A helical surface crowded with glutamates is a difficult thing to cover. Each carboxylate that a binder buries gives up water and needs a hydrogen bond or countercharge in return, while the methionine, isoleucine and leucines nearby call for nonpolar partners. The DUF3077 domain-containing protein from Pseudomonas presents such a site, and the binder here is a nanobody. All structures and binding effects described below are predicted by a model, and none is an experimental result.

Target sequence: MKKPTPNPPEQAHSHPLFCVRPDLSTEEALSNASEILENAVVTGHEAAEHMHGLHREQLMTLVQSVEMAQILVEAALAREFPVAGSSI

Starting nanobody: QVQLVESGGGLVQAGGSLRLSCAASGSSLSGYHVGWYRQAPGKQREVVATSTIYRSPTYADSVKGRFTISRDNDKNTVDLQMNNLKPEDTADYYCRASALGVDAPLEVYWGQGTQVTVSS

Computed backbone of the complex, before any changes:
């Protein structure tokens, strides 16, 4: 017998070009993504403070797209992993 | 359609406290990404605090430890508790709510603002 009975791949991901660590849950991955997107939104707003005209407008358009992605991630988290409650 | 109305601004001495409140009508804020923004004279509007649907709130570095954003689902409000106020906190404060709507990619609603003046 070439192989022992393998464990089920309960943490396997379907994306063919990349592997995510088996111990990173979907909730953890999406929560980390939301934090990254939030930081990008904040950083973009702070950078725009020092810009003017067309360059500022282009940055703000990018920041809006990032916020839209964050809202989708947050909605998915809330739908699939209901939070017991929110706080400050 | 969501309407946002801020209240609680005013004149306060440095070191003092104020509580801003943003009351929403037309829809519940529970499905919205909400935040407080401010605009000082001659400056661009900047983010102060955000409350997303899932994660804990985030704060601008300049207000961490002094400001607290909170939601009250029963009153349909989002509040900003501002402690240990400094003259540099002087600004117009705005409530913002955002969500993805059925007919548009991003819905964004702003209140008309409430003025905070911190005297030294």
């Amino acid at each position: 017998m070439k192989k022992p009975t393998p464990n089920p791949p309960e943490q396997a991901h379907s994306h063919p070009l990349f592997c995510v660590r088996p111990d990173l849950s979907t909730e953890e991955a999406l929560s980390n993504a939301s934090e990254i997107l939030e930081n990008a939104v904040v950083t973009g707003h702070e950078a725009a403070e020092h810009m003017h005209g067309l360059h500022r407008e282009q940055l703000m358009t990018l920041v809006q797209s990032v916020e839209m992605a964050q809202i989708l991630v947050e909605a998915a988290l809330a739908r699939e992993f209901p939070v017991a409650g929110s706080s400050i | 359609q969501v309407q946002l109305v801020e209240s609680g601004g005013g004149l306060v001495q440095a070191g003092g406290s104020l509580r801003l409140s943003c009351a929403a009508s037309g829809s519940s804020l529970s499905g919205y990404h909400v935040g407080w923004y401010r605009q000082a004279p001659g400056k661009q509007r900047e983010v102060v605090a955000t409350s997303t649907i899932y994660r804990s709130p985030t704060y601008a570095d300049s207000v961490k430890g002094r400001f607290t954003i909170s939601r009250d689902n029963d009153k349909n409000t989002v509040d900003l508790q501002m402690n240990n106020l400094k003259p540099e906190d002087t600004a117009d404060y705005y409530c913002r709510a955002s969500a993805l709507g059925v007919d548009a990619p991003l819905e964004v609603y702003w209140g008309q603002g409430t003025q905070v003046t911190v005297s030294s």

Residues are numbered sequentially along each chain, not by an antibody scheme. Edits are always to the nanobody, and each variant is compared with the parent, the best design up to that point.

The variant with H33S, T58K and R96Y ranks worse than the starting design. In the parent, CDR1 His33 rests on target Gln70 and Ile71, CDR2 Thr58 hydrogen-bonds to target Glu38, and CDR3 Arg96 forms a salt bridge with target Glu67. The variant has no reliable placement, though leaving Glu67 without its countercharge is a plausible cost.

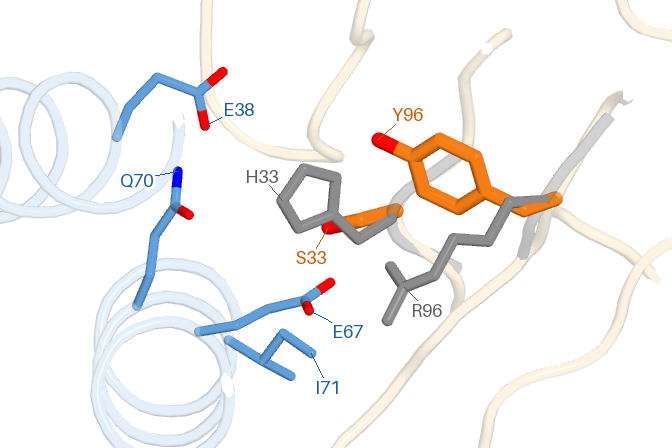
H33S and R96Y laid onto the parent's pose near target Glu38, Glu67, Gln70 and Ile71, with old side chains gray, new ones orange and target residues blue. Each close-up shows one of several predicted models, with close polar atoms joined by dashes; the text follows the consensus of the predictions, so the two can differ.

With Y54D, R55D and P105I, computed binding goes down. CDR2 Tyr54 had hydrogen-bonded to target Glu27 and covered Leu77, Phe81 and Val83, Arg55 had paired with target Glu38 and Glu74, and CDR3 Pro105 only grazed target Met68. The new pose is uncertain, but aspartates would probably be repelled by these glutamates.

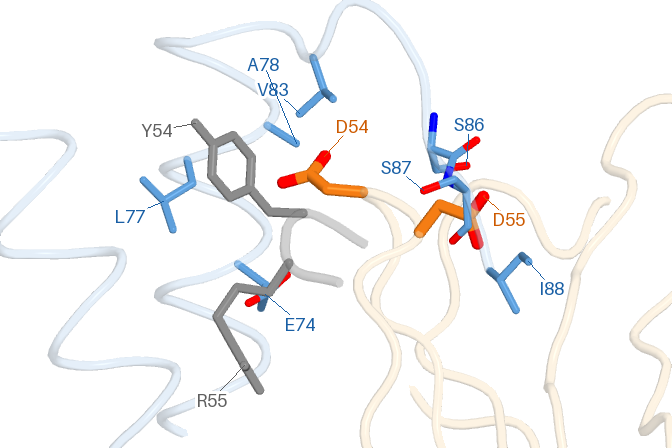
Y54D and R55D laid onto the parent's pose near target Glu74, Leu77, Ala78 and Val83.

L106W alone gives a poorer predicted binder. CDR3 Leu106 lies against target Gln64 and Met68, and with tryptophan there the complex cannot be modelled with confidence. The bulky indole may not fit this spot.

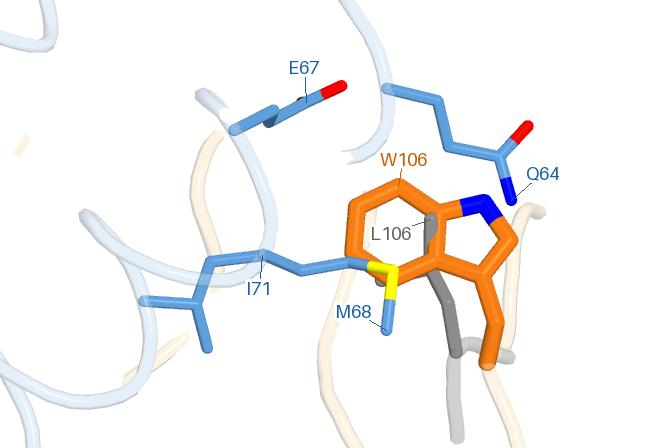
L106W beside target Gln64, Glu67, Met68 and Ile71.

Combining T52M, Y54V and L100N underperforms in silico. It removes the hydroxyls through which CDR2 Thr52 and Tyr54 can bond to target Glu74 and Glu27, and puts a polar amide where CDR3 Leu100 met target Met68 and Leu72. Any of these could hurt, and no dependable pose emerges to distinguish them.

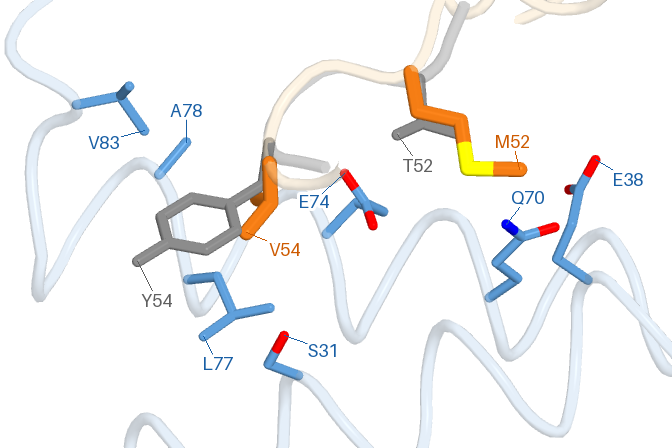
Y54V and T52M laid onto the parent's pose near target Glu38, Glu74, Leu77 and Val83.

The pair I53L and L106Y ranks worse. CDR2 Ile53 bonds to target Glu74 through its backbone, which leucine could also do, and tyrosine brings a ring to target Gln64 and Met68. The variant's placement is doubtful, and the old contacts do not explain the drop.

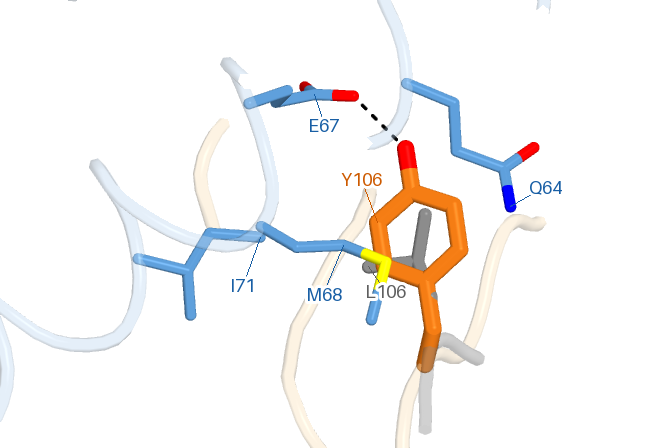
L106Y beside target Gln64, Glu67, Met68 and Ile71.

T58A, Y59F and L100Y together lower computed binding. Alanine cannot keep Thr58's hydrogen bond to target Glu38, and tyrosine may be too large for Leu100's place on target Met68 and Leu72. CDR2 Tyr59 had no lasting contact to lose. Without a trustworthy pose, these explanations remain guesses.

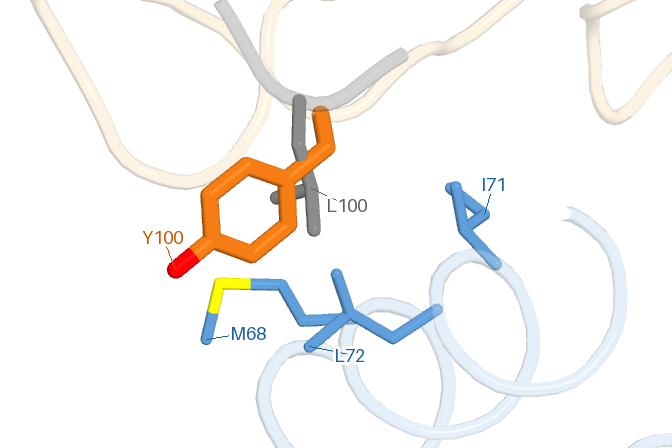
L100Y beside target Met68, Ile71 and Leu72.

The variant carrying H33K, I53L and L106Y outperforms the parent in silico. Where histidine merely touched target Gln70 and Ile71, Lys33 forms salt bridges with target Glu38 and Glu67 and hydrogen-bonds to Gln70. Tyr106 keeps leucine's contacts and adds a hydrogen bond to Glu67. Leu53 only brushes target Glu74 and Ala78, and Arg55 loses its salt bridge to Glu38.

Since I53L and L106Y ranked worse without it, H33K makes the difference in this combination, probably because its long, charged side chain can serve both carboxylates. All three edits are carried forward.

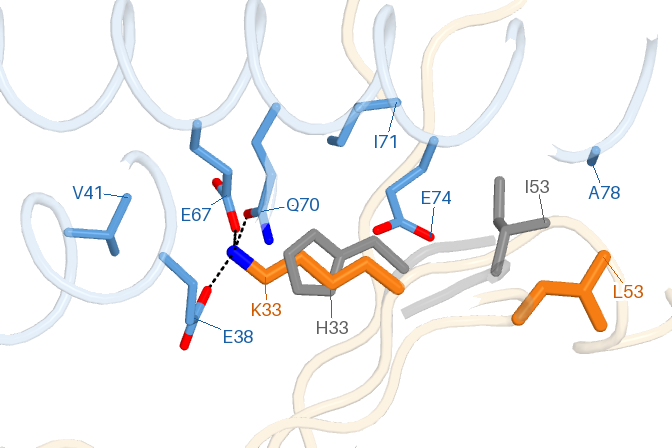
H33K and I53L among target Glu38, Glu67, Gln70, Ile71 and Glu74.

S30E, K33R and L100P make a far poorer predicted binder, with no credible pose. CDR1 Ser30, which touched target Ile88, becomes an acid facing an acidic protein. Arginine keeps Lys33's charge but changes its shape, and proline may distort the loop that holds Leu100 against target Met68, Ile71 and Leu72.

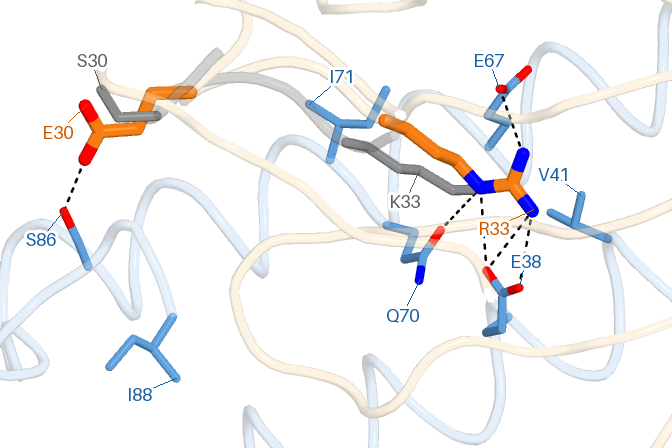
K33R and S30E with target Glu38, Glu67, Gln70 and Ile88.

Computed binding falls sharply with R55H and Y106R. The parent's Arg55 lies along target Ser34 and Glu35, while Tyr106 covers target Gln64 and Met68 and bonds to Glu67. The new arrangement is unresolved, but a shorter side chain at 55 or the loss of the ring at 106 could be responsible.

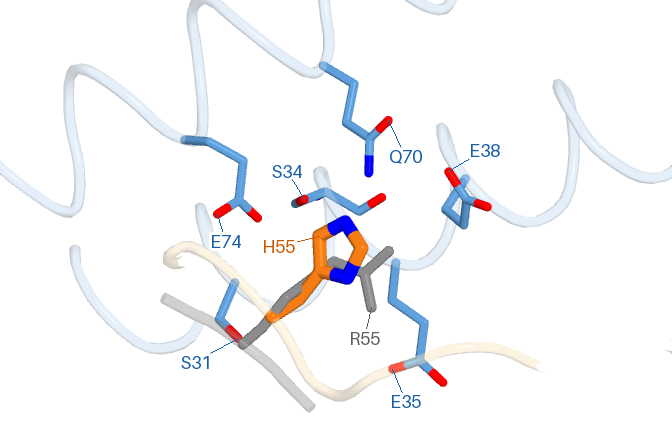
R55H laid onto the parent's pose near target Ser34, Glu35, Glu38 and Glu74.

S98R on its own ranks far worse. CDR3 Ser98 hydrogen-bonds to target Glu67, so arginine might seem a natural partner, yet the model finds no convincing pose. Lys33 and Arg96 already attend that carboxylate, and another large cation probably crowds them.

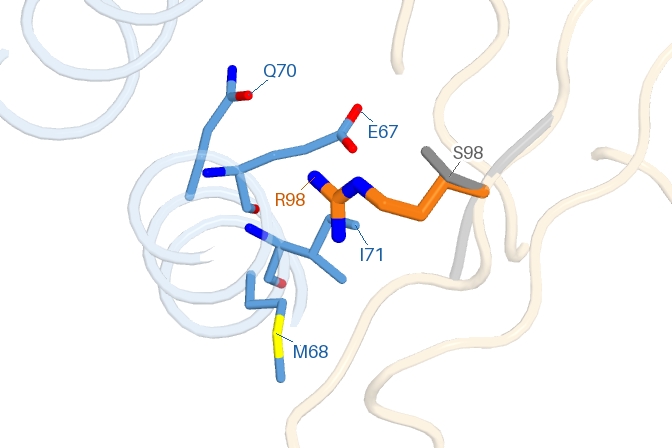
S98R laid onto the parent's pose near target Glu67, Met68, Gln70 and Ile71.

The set T50M, Y54T and R55H underperforms in silico, and the nanobody adopts a different pose. In CDR2, Met50 loses threonine's hydrogen bond to target Glu38, and Thr54 gives up tyrosine's hold on target Glu27 and Leu77. His55 moves from target Ser34 and Glu35 to Glu74, Leu77 and Ala78, which apparently does not make up for those losses.

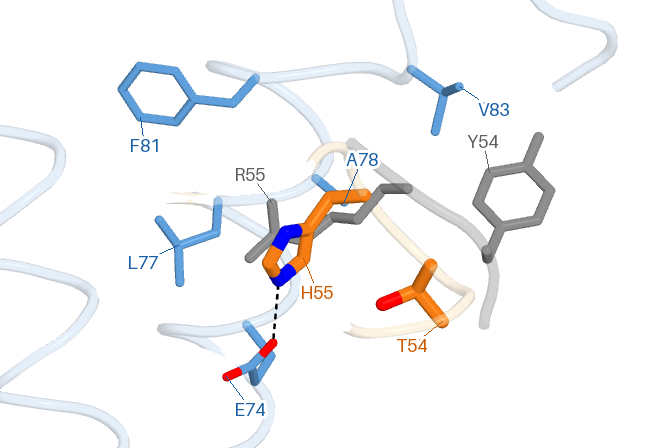
R55H and Y54T, with the old binder laid onto the new pose, near target Glu74, Leu77, Ala78 and Phe81.

Y54R, S98A and L100V yield a better predicted binder. Arg54 replaces tyrosine's hydrogen bond to target Glu27 with a salt bridge, bonds to the backbone of target Phe81, and lies across Leu77, Ala78 and Val83. Its aliphatic stem and charged tip suit that mixed surface. Ala98 gives up the hydrogen bond to target Glu67, while Val100 retains the contacts with target Met68, Ile71 and Leu72. The edits pass to the new parent together, their separate shares unknown.

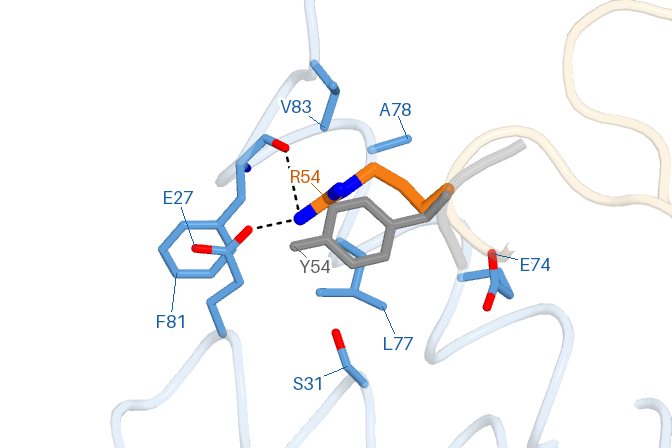
Y54R with target Glu27, Leu77, Ala78, Phe81 and Val83.

With T52H, R54H and Y106S, the design ranks far worse and cannot be placed reliably. The edits disturb Thr52's bond to target Glu74, Arg54's salt bridge with target Glu27 and Tyr106's cover of target Gln64 and Met68. Weakening both CDR2 and CDR3 at once may be too much.

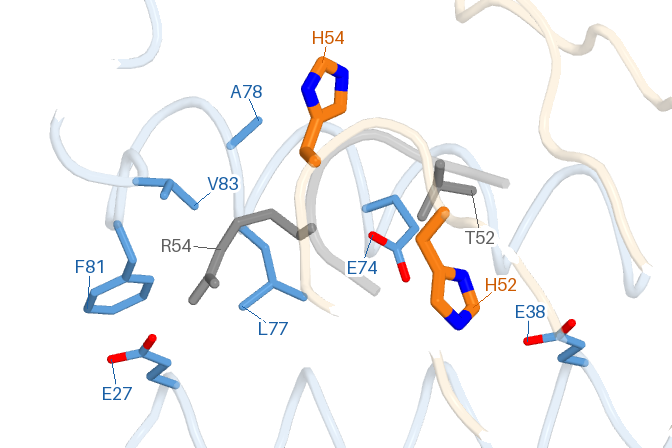
R54H and T52H near target Glu27, Glu38, Glu74 and Leu77.

K33H, R54Y and V100L, which all restore starting residues, send computed binding steeply down. The pose is uncertain. Mostly neutral histidine is unlikely to replace Lys33's salt bridges to target Glu38 and Glu67, although losing Arg54's bridge to target Glu27 or enlarging Val100 may also contribute.

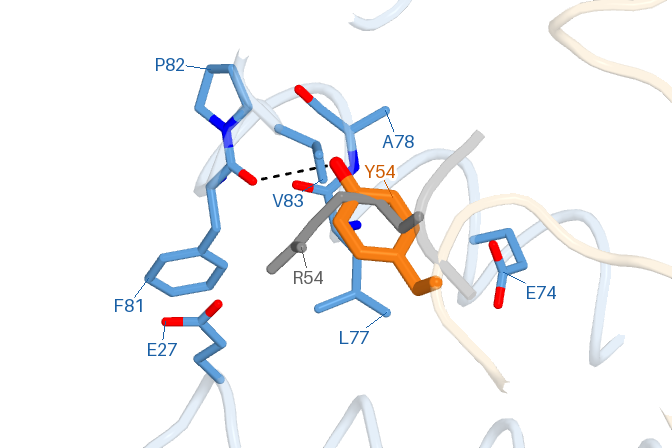
R54Y near target Glu27, Glu74, Leu77, Phe81 and Val83.

A variant with R55Q, P105A and Y106A is a poorer predicted binder. Gln55 gains a hydrogen bond to the backbone of target Ser31 but leaves Glu35, and position 105 still only grazes target Met68. Ala106 keeps Met68 but loses target Gln64 and the bond to Glu67. The missing charge and the missing ring are both plausible causes.

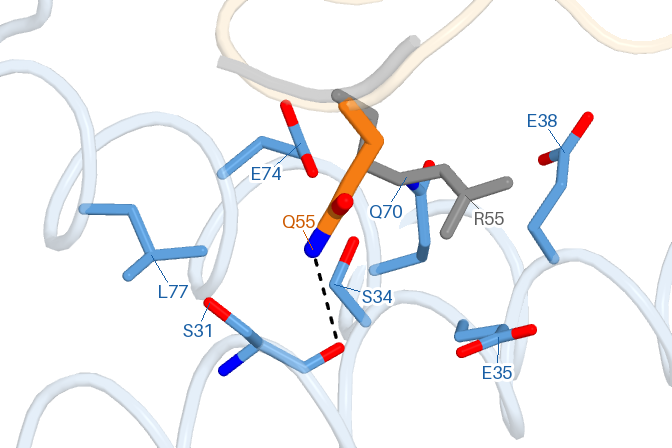
R55Q among target Ser31, Ser34, Glu35 and Glu74.

R54Y, T58V and P105T leave computed binding about level, and the parent is retained. Tyr54 hydrogen-bonds to target Glu27 and touches Leu77, Val58 sits against target Glu38 as threonine did, and Thr105 makes no persistent contact. Tyrosine thus seems an acceptable substitute at 54, which suggests that the steep fall with K33H, R54Y and V100L owes more to its other edits.

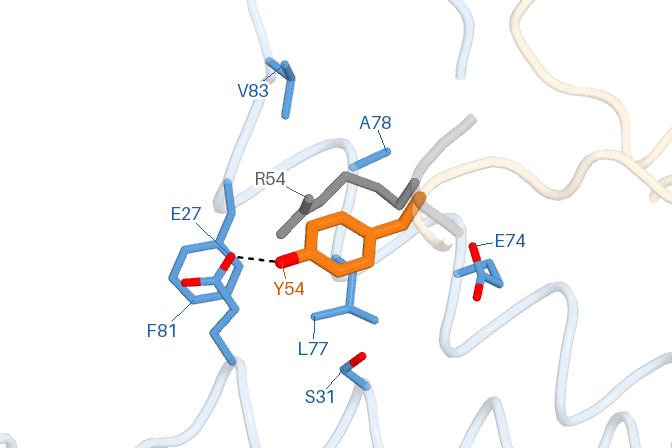
R54Y with target Glu27, Glu74, Leu77 and Ala78.

The single edit T50I ranks better. Isoleucine trades threonine's hydrogen bond to target Glu38 for nonpolar contact with the same residue, perhaps affordably because Lys33 already pairs with the carboxylate. Leu53 now reaches target Ala75, and framework Glu46 no longer sits close to the like-charged target Glu49, so a small adjustment of the whole interface may help. Ile50 is kept.

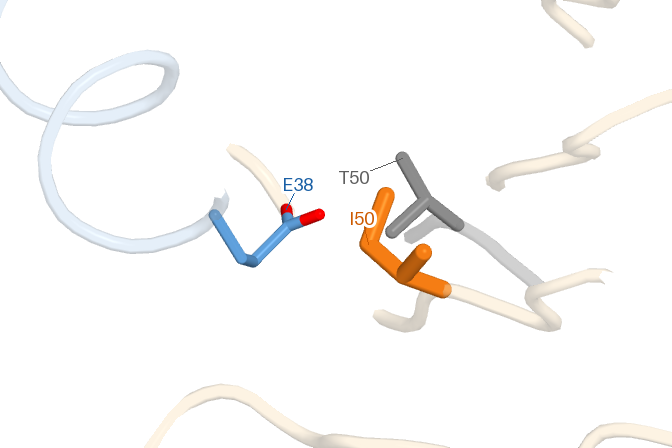
T50I beside target Glu38.

Computed binding goes up with T52Y and P105T. Thr52 contacted only target Glu74, whereas the Tyr52 ring spans target Glu38, Gln70 and Glu74 and hydrogen-bonds to Glu38, which Ile50 no longer touches. Thr105, like proline, hardly meets target Met68. Tyr52 is therefore the likelier source of the gain, though it is not tested alone. Both edits join the parent.

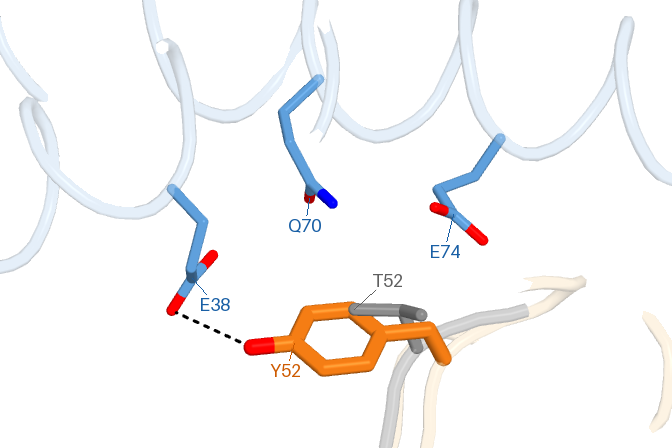
T52Y with target Glu38, Gln70 and Glu74.

Y52K, A104G and Y106R underperform by a wide margin in silico. Lys52 gains a salt bridge with target Glu35 but loses Gln70, Glu74 and the hydrogen bond to Glu38. Arg106 stays on target Gln64 and Met68 without engaging Glu67, and CDR3 position 104 remains marginal. Arg55 also loses its backbone bond to Glu74. The added charge apparently cannot replace the fit of the tyrosines.

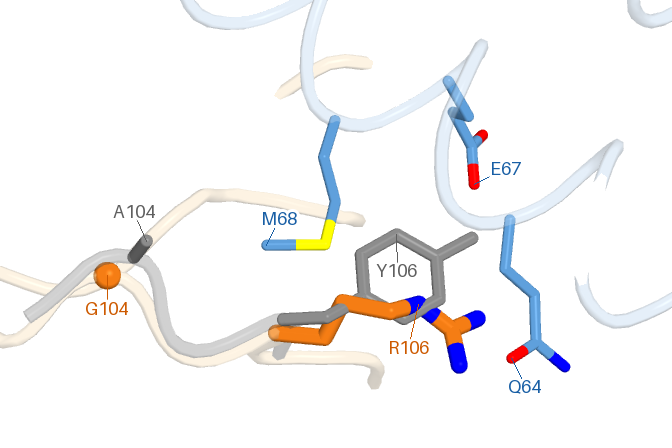
Y106R and A104G near target Gln64, Glu67 and Met68.

The best design overall carries H33K, T50I, T52Y, I53L, Y54R, S98A, L100V, P105T and L106Y. It is a far better predicted binder than the start, and its interface is modelled with confidence.

Final nanobody: QVQLVESGGGLVQAGGSLRLSCAASGSSLSGYKVGWYRQAPGKQREVVAISYLRRSPTYADSVKGRFTISRDNDKNTVDLQMNNLKPEDTADYYCRAAAVGVDATYEVYWGQGTQVTVSS

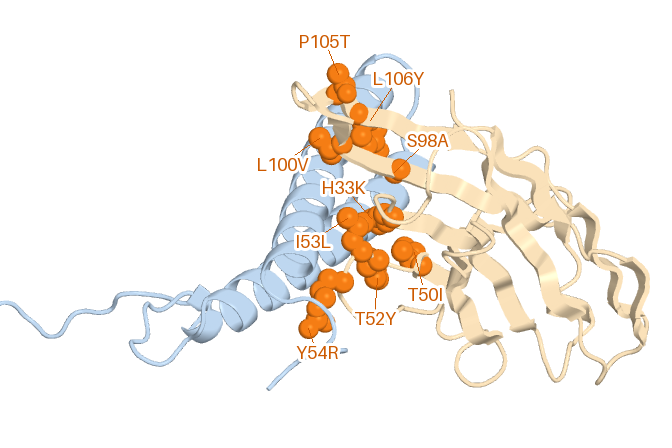
The final complex, with the target pale blue, the nanobody pale orange and side chains that differ from the start shown as orange spheres.

The predictions favor a binder that meets this target's glutamates with well-placed cations and tyrosines. Lys33 bridges target Glu38 and Glu67, and Arg96 also pairs with Glu67. Tyrosines at 52 and 106 each combine a broad contact surface with a hydrogen bond to one of those acids. Position 54 suits a long side chain with a polar tip, arginine or tyrosine, that reaches target Glu27 across Leu77. The backbone of binder residues 53 to 55 holds target Glu74, with Arg55 lying along Glu35. Branched aliphatic residues are favored at 50 and at 100, where valine covers target Met68, Ile71 and Leu72.

The clearest things to avoid are arginine at 98 and tryptophan at 106, each of which lowers computed binding by itself. Variants that add acids, replace Lys33, Arg55 or Tyr106, or put asparagine, proline or tyrosine at 100 also rank worse, though always alongside other edits. Even on this acidic surface, extra positive charge appears to help only where it has room and preserves the surrounding fit.